The starting design is an antibody Fv against D-aminoacyl-tRNA deacylase from Gammaproteobacteria. All structures and binding effects here come from computation, not measurement.

Target: MIGLIQRVTSASVKVDEAVVGEIAQGLLVLVGIEKTDIWQNAEKLAQKILNYRVFSDKDDRMNLNVTQVGGEILLVSQFTLTANTSKGNRPGFDPAMPPVVAKDFFHRFCVYMAERYPNKIQVGQFGANMQVSLVNDGPVTFWLQC

Starting Fv: VH: EVQLQQSGPELVKPGASVKMSCKASGYTFPSLTAHWVKQKPGQGLEWIGYISRLLRETKYNEKFKGKATLTSDKSSSTAYMELSSLTSEDSAVYYCARGEDIEYWGQGTLVTVSA VL: DIVMTQSPATLSVTPGDRVSLSCRASQSIGDFDHWYRQKSHESPRLLIKYASTRLSGIPSRFSGSGSGSDFTLSINSVEPEDVGVYYCQNALPYSGTFGSGTKLEIK

Numbering runs sequentially along each chain. The Fv sits mainly on a target helix, with heavy-chain Leu54 against Cys110, Val111, Ala114 and the neighbouring strand's Val123. Heavy-chain Glu57 and Asp101 form salt bridges with target Lys103 and Arg108, respectively, while light-chain Phe32 and Tyr50 meet target Trp39.

## Design 1: aromatic side chains

Heavy-chain p.Phe29Tyr + p.Leu32Phe + p.Leu54Tyr scores far below the parent sequence, the best design so far. Originally, Phe29 rests on target Glu115 and Pro118, Leu32 only grazes the helix, and Leu54 covers a hydrophobic patch. The variant has no reliable pose, so contacts cannot explain the drop.

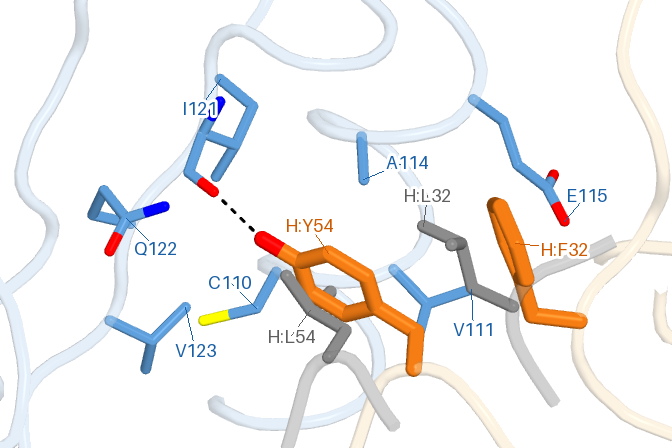
Heavy-chain p.Leu54Tyr + p.Leu32Phe near target Val111, Ala114 and Glu115, with old side chains gray, new ones orange and target residues blue. Here and below, any dashes link polar atoms that lie close in one sampled model; the discussion ignores those that don't recur across predictions.

## Design 2: conservative swaps

Heavy-chain p.Arg56Lys + p.Lys59Arg + light-chain p.Phe32Tyr leaves predicted affinity about level. Arg56 hydrogen-bonds to the target backbone at Val20 and Val123, whereas lysine reaches only Val20. Arg59 brings positive charge near target Lys103, and Tyr32 trades target Trp39 and Phe105 for Arg108. The parent sequence stays.

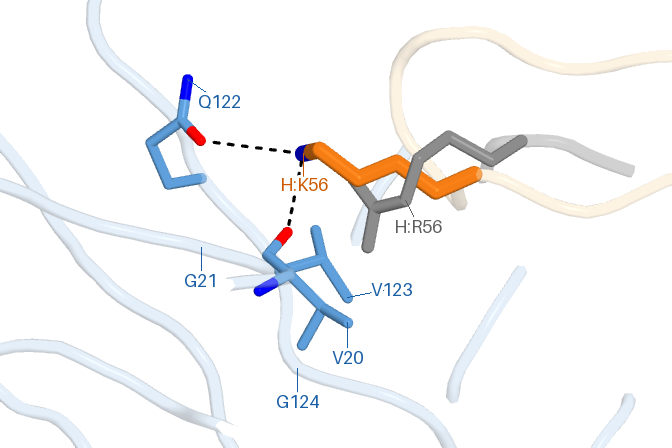
Heavy-chain p.Arg56Lys beside target Val20 and Val123.

## Design 3: CDR-H2 and CDR-L3

Predicted affinity decreases sharply with heavy-chain p.Leu55Gly + light-chain p.Leu92Ile + p.Tyr94Ile. The original residues touch target His107, Val101 and Asp104, respectively. Glycine removes a packing side chain, but with no dependable pose the cause remains open.

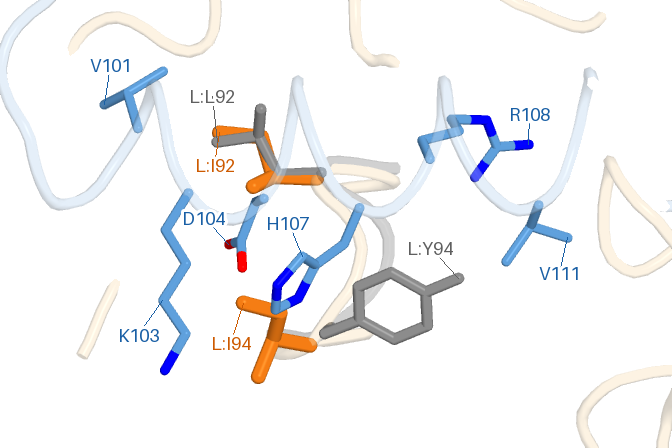
Light-chain p.Tyr94Ile + p.Leu92Ile, laid onto the earlier pose, near target Val101 and Asp104.

## Design 4: heavy-chain position 100

Heavy-chain p.Glu100Tyr scores above the parent sequence and replaces it. Glutamate forms a salt bridge with target Arg116 but also lies near the negative Glu115. Tyrosine instead lies against target His107, Arg108 and Val111. Ring packing and relief of repulsion plausibly outweigh the lost bridge.

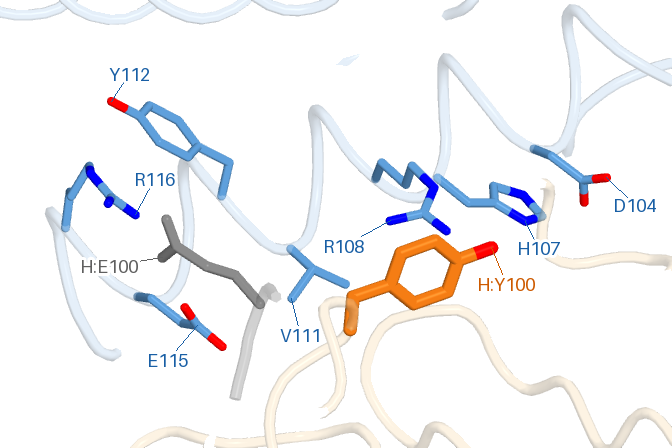
Heavy-chain p.Glu100Tyr among target His107, Arg108, Val111 and Glu115.

## Design 5: heavy-chain position 55

With heavy-chain p.Leu55Val, predicted affinity decreases. Both residues touch target His107, but heavy-chain Glu57 now approaches the like-charged target Asp104, and heavy-chain Arg56 loses its packing against target Val20. The shorter, beta-branched valine may shift the loop.

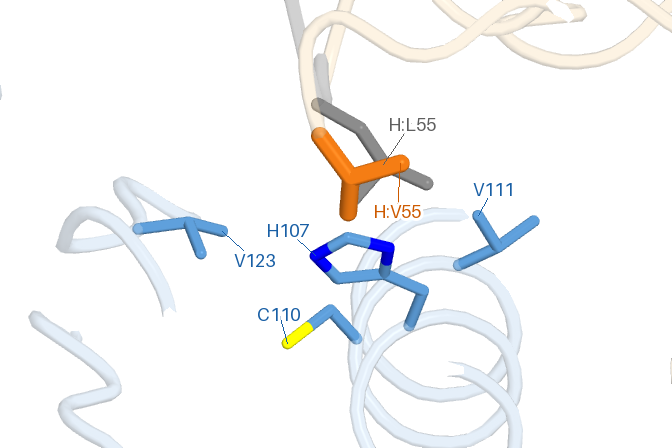
Heavy-chain p.Leu55Val beside target His107.

## Design 6: CDR-H1 and CDR-L3

Heavy-chain p.Ser31Asn + p.Ala34Met + light-chain p.Tyr94Leu increases predicted affinity, and all three swaps carry forward. Light-chain position 94 moves from target Asp104 to His107 and Arg108. Heavy-chain Asn31 begins to brush target Ala114 and Asn119, while position 34 still makes no lasting contact. Heavy-chain Thr33 and Tyr100 gain packing too, suggesting a closer fit that no single swap can claim.

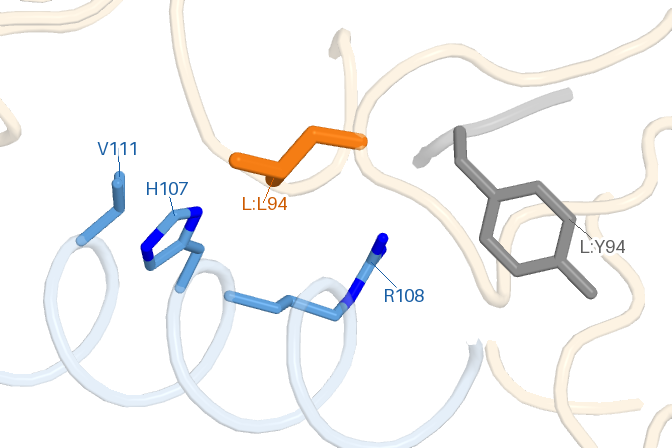
Light-chain p.Tyr94Leu near target His107 and Arg108, with the old binder laid onto the new pose.

## Design 7: CDR-H3 and CDR-L1

The design with heavy-chain p.Gly99Met + p.Asp101Thr + light-chain p.Asp31Trp scores far below the parent sequence. Threonine cannot reproduce Asp101's salt bridge with target Arg108, and the other swaps add bulk where contact was faint. Either change could hurt, but no trustworthy pose emerges.

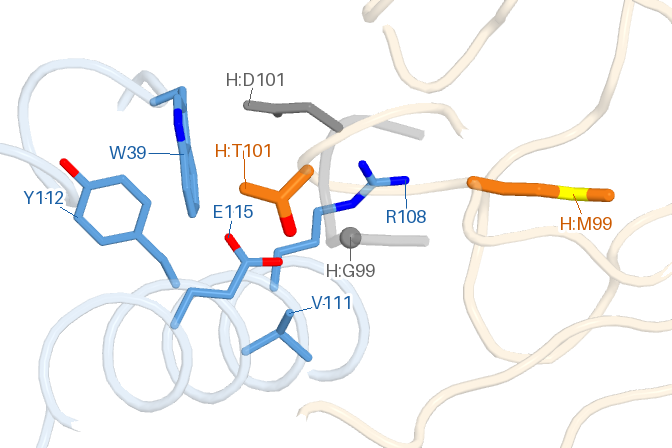
Heavy-chain p.Asp101Thr + p.Gly99Met near target Arg108 and Glu115.

## Design 8: position 55 again

Heavy-chain p.Leu55Met decreases predicted affinity. Methionine keeps target His107 and Val123 but exchanges Val111 for Cys110. Heavy-chain Thr33, Leu54 and Tyr100 each lose some packing, so leucine's shape may support the surrounding fit better.

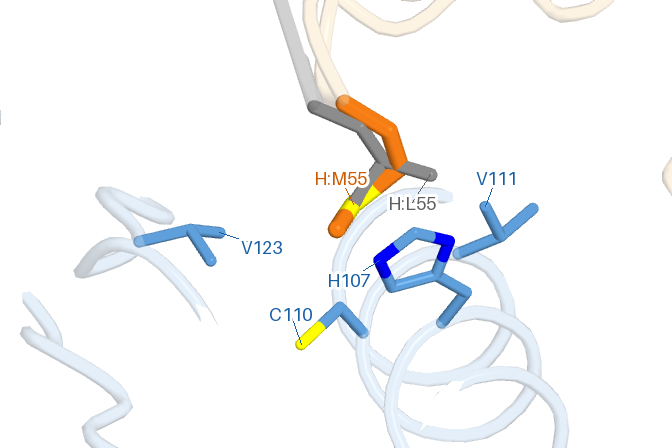
Heavy-chain p.Leu55Met among target His107, Cys110, Val111 and Val123.

## Design 9: swaps in three loops

Predicted affinity increases greatly with heavy-chain p.Leu32Ser + p.Arg98Lys + light-chain p.Pro93His, which becomes the parent sequence. Leu32 had no stable contact, and Arg98 only skimmed target Glu115. Now Ser32 hydrogen-bonds to that carboxylate and Lys98 forms a salt bridge with it. Heavy-chain Thr28 and Asn31 also settle against target Pro118, while light-chain His93 gives up proline's contact with target Asp104. Supplying polar partners for Glu115 is a likely source of the gain.

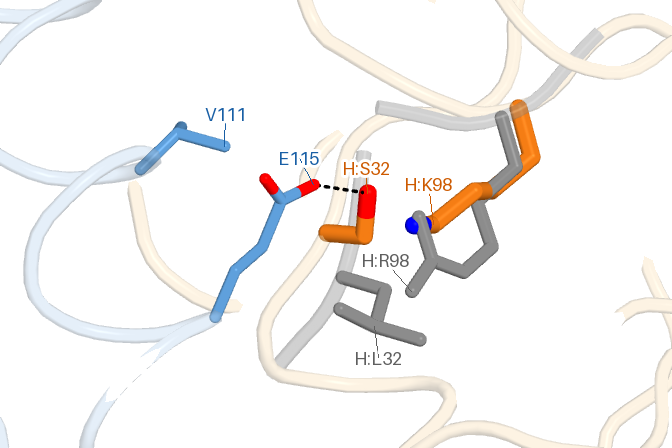
Heavy-chain p.Leu32Ser + p.Arg98Lys beside target Val111 and Glu115.

## Design 10: heavy-chain position 98

The reversion heavy-chain p.Lys98Arg scores far below the parent sequence. The salt bridge to target Glu115 disappears, and heavy-chain Asn31 loses its hold on target Ala114, Pro118 and Asn119. This single swap isolates lysine's contribution. Since both residues are positive, geometry probably makes the difference.

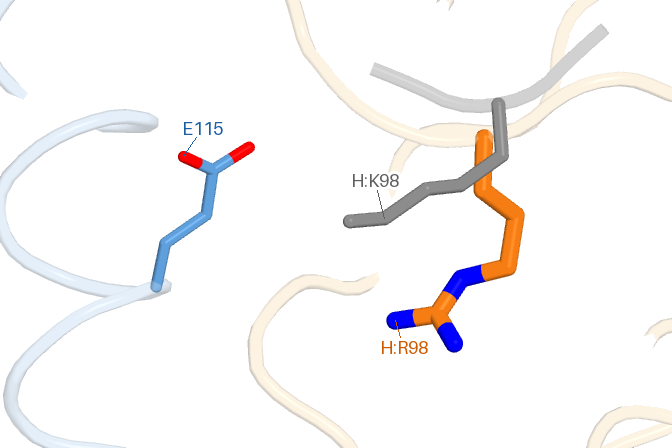
Heavy-chain p.Lys98Arg beside target Glu115.

## Design 11: CDR-H1, CDR-H2 and CDR-L2

Heavy-chain p.Ser32His + p.Glu57Arg + light-chain p.Tyr50Leu brings a large decrease in predicted affinity. His32 loses serine's bond to target Glu115. Arg57, with reversed charge, leaves target Lys103 and His107 for Glu115, while Leu50 leaves Trp39 and Arg108 for Lys103 and His107. The whole pose changes, obscuring each swap's part.

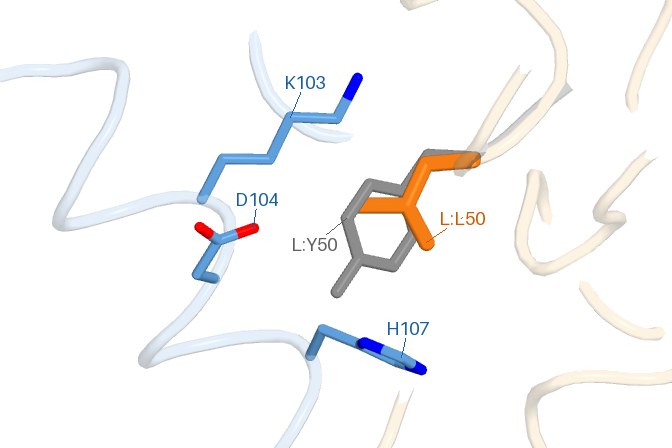
Light-chain p.Tyr50Leu near target Lys103 and His107, with the old binder laid onto the new pose.

## Design 12: CDR-H1 and CDR-H2

Heavy-chain p.Thr33Gly + p.Tyr50Pro + p.Leu54Phe scores far below the parent sequence. Phe54 touches the same hydrophobic patch as leucine, while positions 33 and 50 lose faint contacts with target Val111 and His107. CDR-H1 also loses contacts at target Pro118 and Asn119. Glycine and proline may disturb the loops' support, though the contacts cannot establish that.

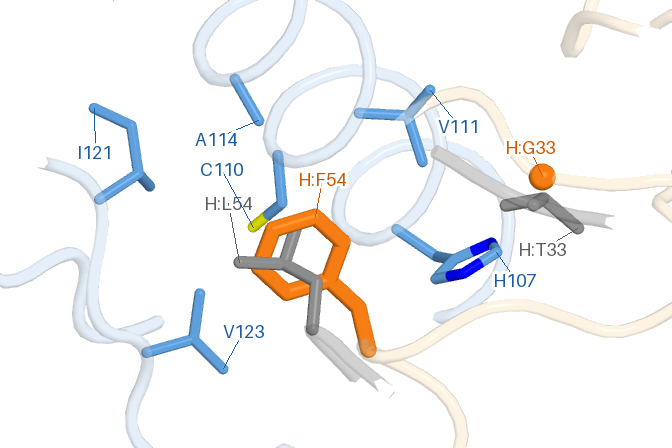
Heavy-chain p.Leu54Phe + p.Thr33Gly near target Cys110, Val111 and Val123.

## Design 13: CDR-H2, CDR-H3 and CDR-L3

Predicted affinity is essentially unchanged by heavy-chain p.Leu55Met + p.Tyr100Glu + light-chain p.His93Phe, so the parent sequence stays. Met55 trades target Val111 for Phe106, Cys110 and Val123. Glu100 retains target Arg108 and Val111 but loses His107 and Asp104. Phe93 reaches target Val100 and Val101, where histidine made no steady contact. That hydrophobic packing may offset Met55 and Glu100, each disfavored in an earlier single-swap comparison.

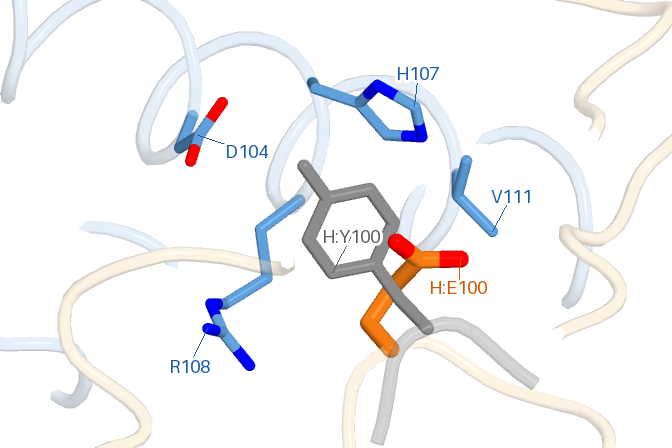
Heavy-chain p.Tyr100Glu among target Asp104, His107, Arg108 and Val111.

## Design 14: polar heavy-chain positions

With heavy-chain p.Thr28Ser + p.Asn31His + p.Arg56Lys, predicted affinity decreases steeply. Ser28 still touches target Pro118, and His31 adds contacts with Asn119. Lys56 loses arginine's packing on target Val20 and its backbone bonds to Val123 and Gly124. That loss may matter, but the same swap is tolerated in design 2, so the contacts do not fully explain the drop.

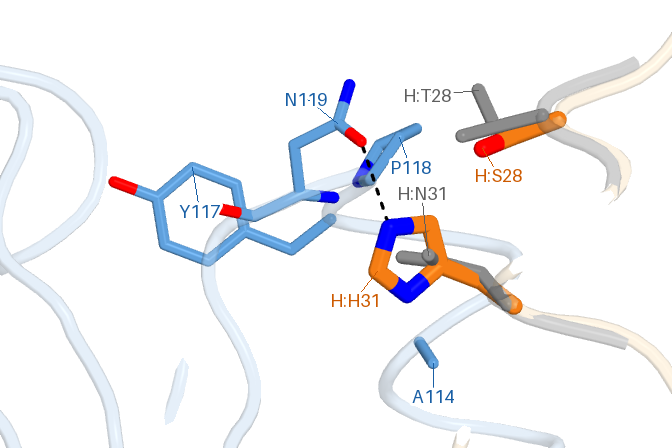
Heavy-chain p.Asn31His + p.Thr28Ser near target Ala114, Pro118 and Asn119.

## The best design

Design 9 is the overall best, scoring far above the start with a confidently predicted interface. It carries heavy-chain p.Ser31Asn + p.Leu32Ser + p.Ala34Met + p.Arg98Lys + p.Glu100Tyr and light-chain p.Pro93His + p.Tyr94Leu.

Final Fv: VH: EVQLQQSGPELVKPGASVKMSCKASGYTFPNSTMHWVKQKPGQGLEWIGYISRLLRETKYNEKFKGKATLTSDKSSSTAYMELSSLTSEDSAVYYCAKGYDIEYWGQGTLVTVSA VL: DIVMTQSPATLSVTPGDRVSLSCRASQSIGDFDHWYRQKSHESPRLLIKYASTRLSGIPSRFSGSGSGSDFTLSINSVEPEDVGVYYCQNALHLSGTFGSGTKLEIK

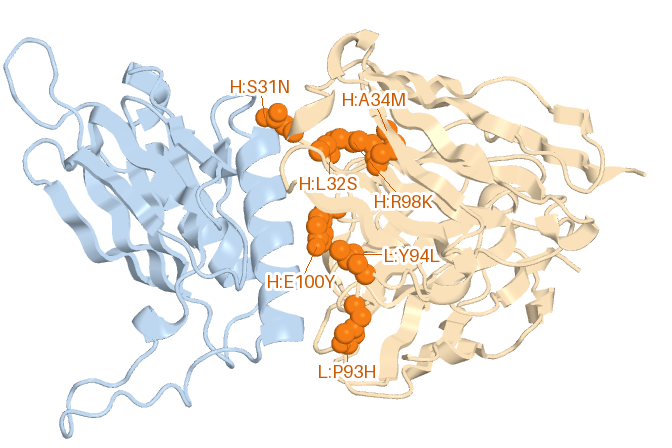
The final complex, with the target pale blue, the binder pale orange and side chains that differ from the start as orange spheres.

## What this target wants

The predictions favor hydrophobic packing along the target helix, flanked by matched polar partners. Heavy-chain Leu54 covers the patch around target Val111 and Val123, while heavy-chain Leu55 and Tyr100 meet His107 and Val111. Target Glu115 is best served by heavy-chain Lys98, accompanied by a small hydrogen-bond donor, Ser32.

Several retained contacts look useful, though none is tested alone: heavy-chain Arg56 to the target backbone, heavy-chain Glu57 and Asp101 to target Lys103 and Arg108, and light-chain Tyr50 to target Trp39.

The predictions argue against arginine at heavy-chain 98, and against lone swaps to valine or methionine at heavy-chain 55. Combinations that put an aromatic ring at heavy-chain 54 or remove the acid at heavy-chain 57 or 101 also fare poorly, although the responsible swap is uncertain.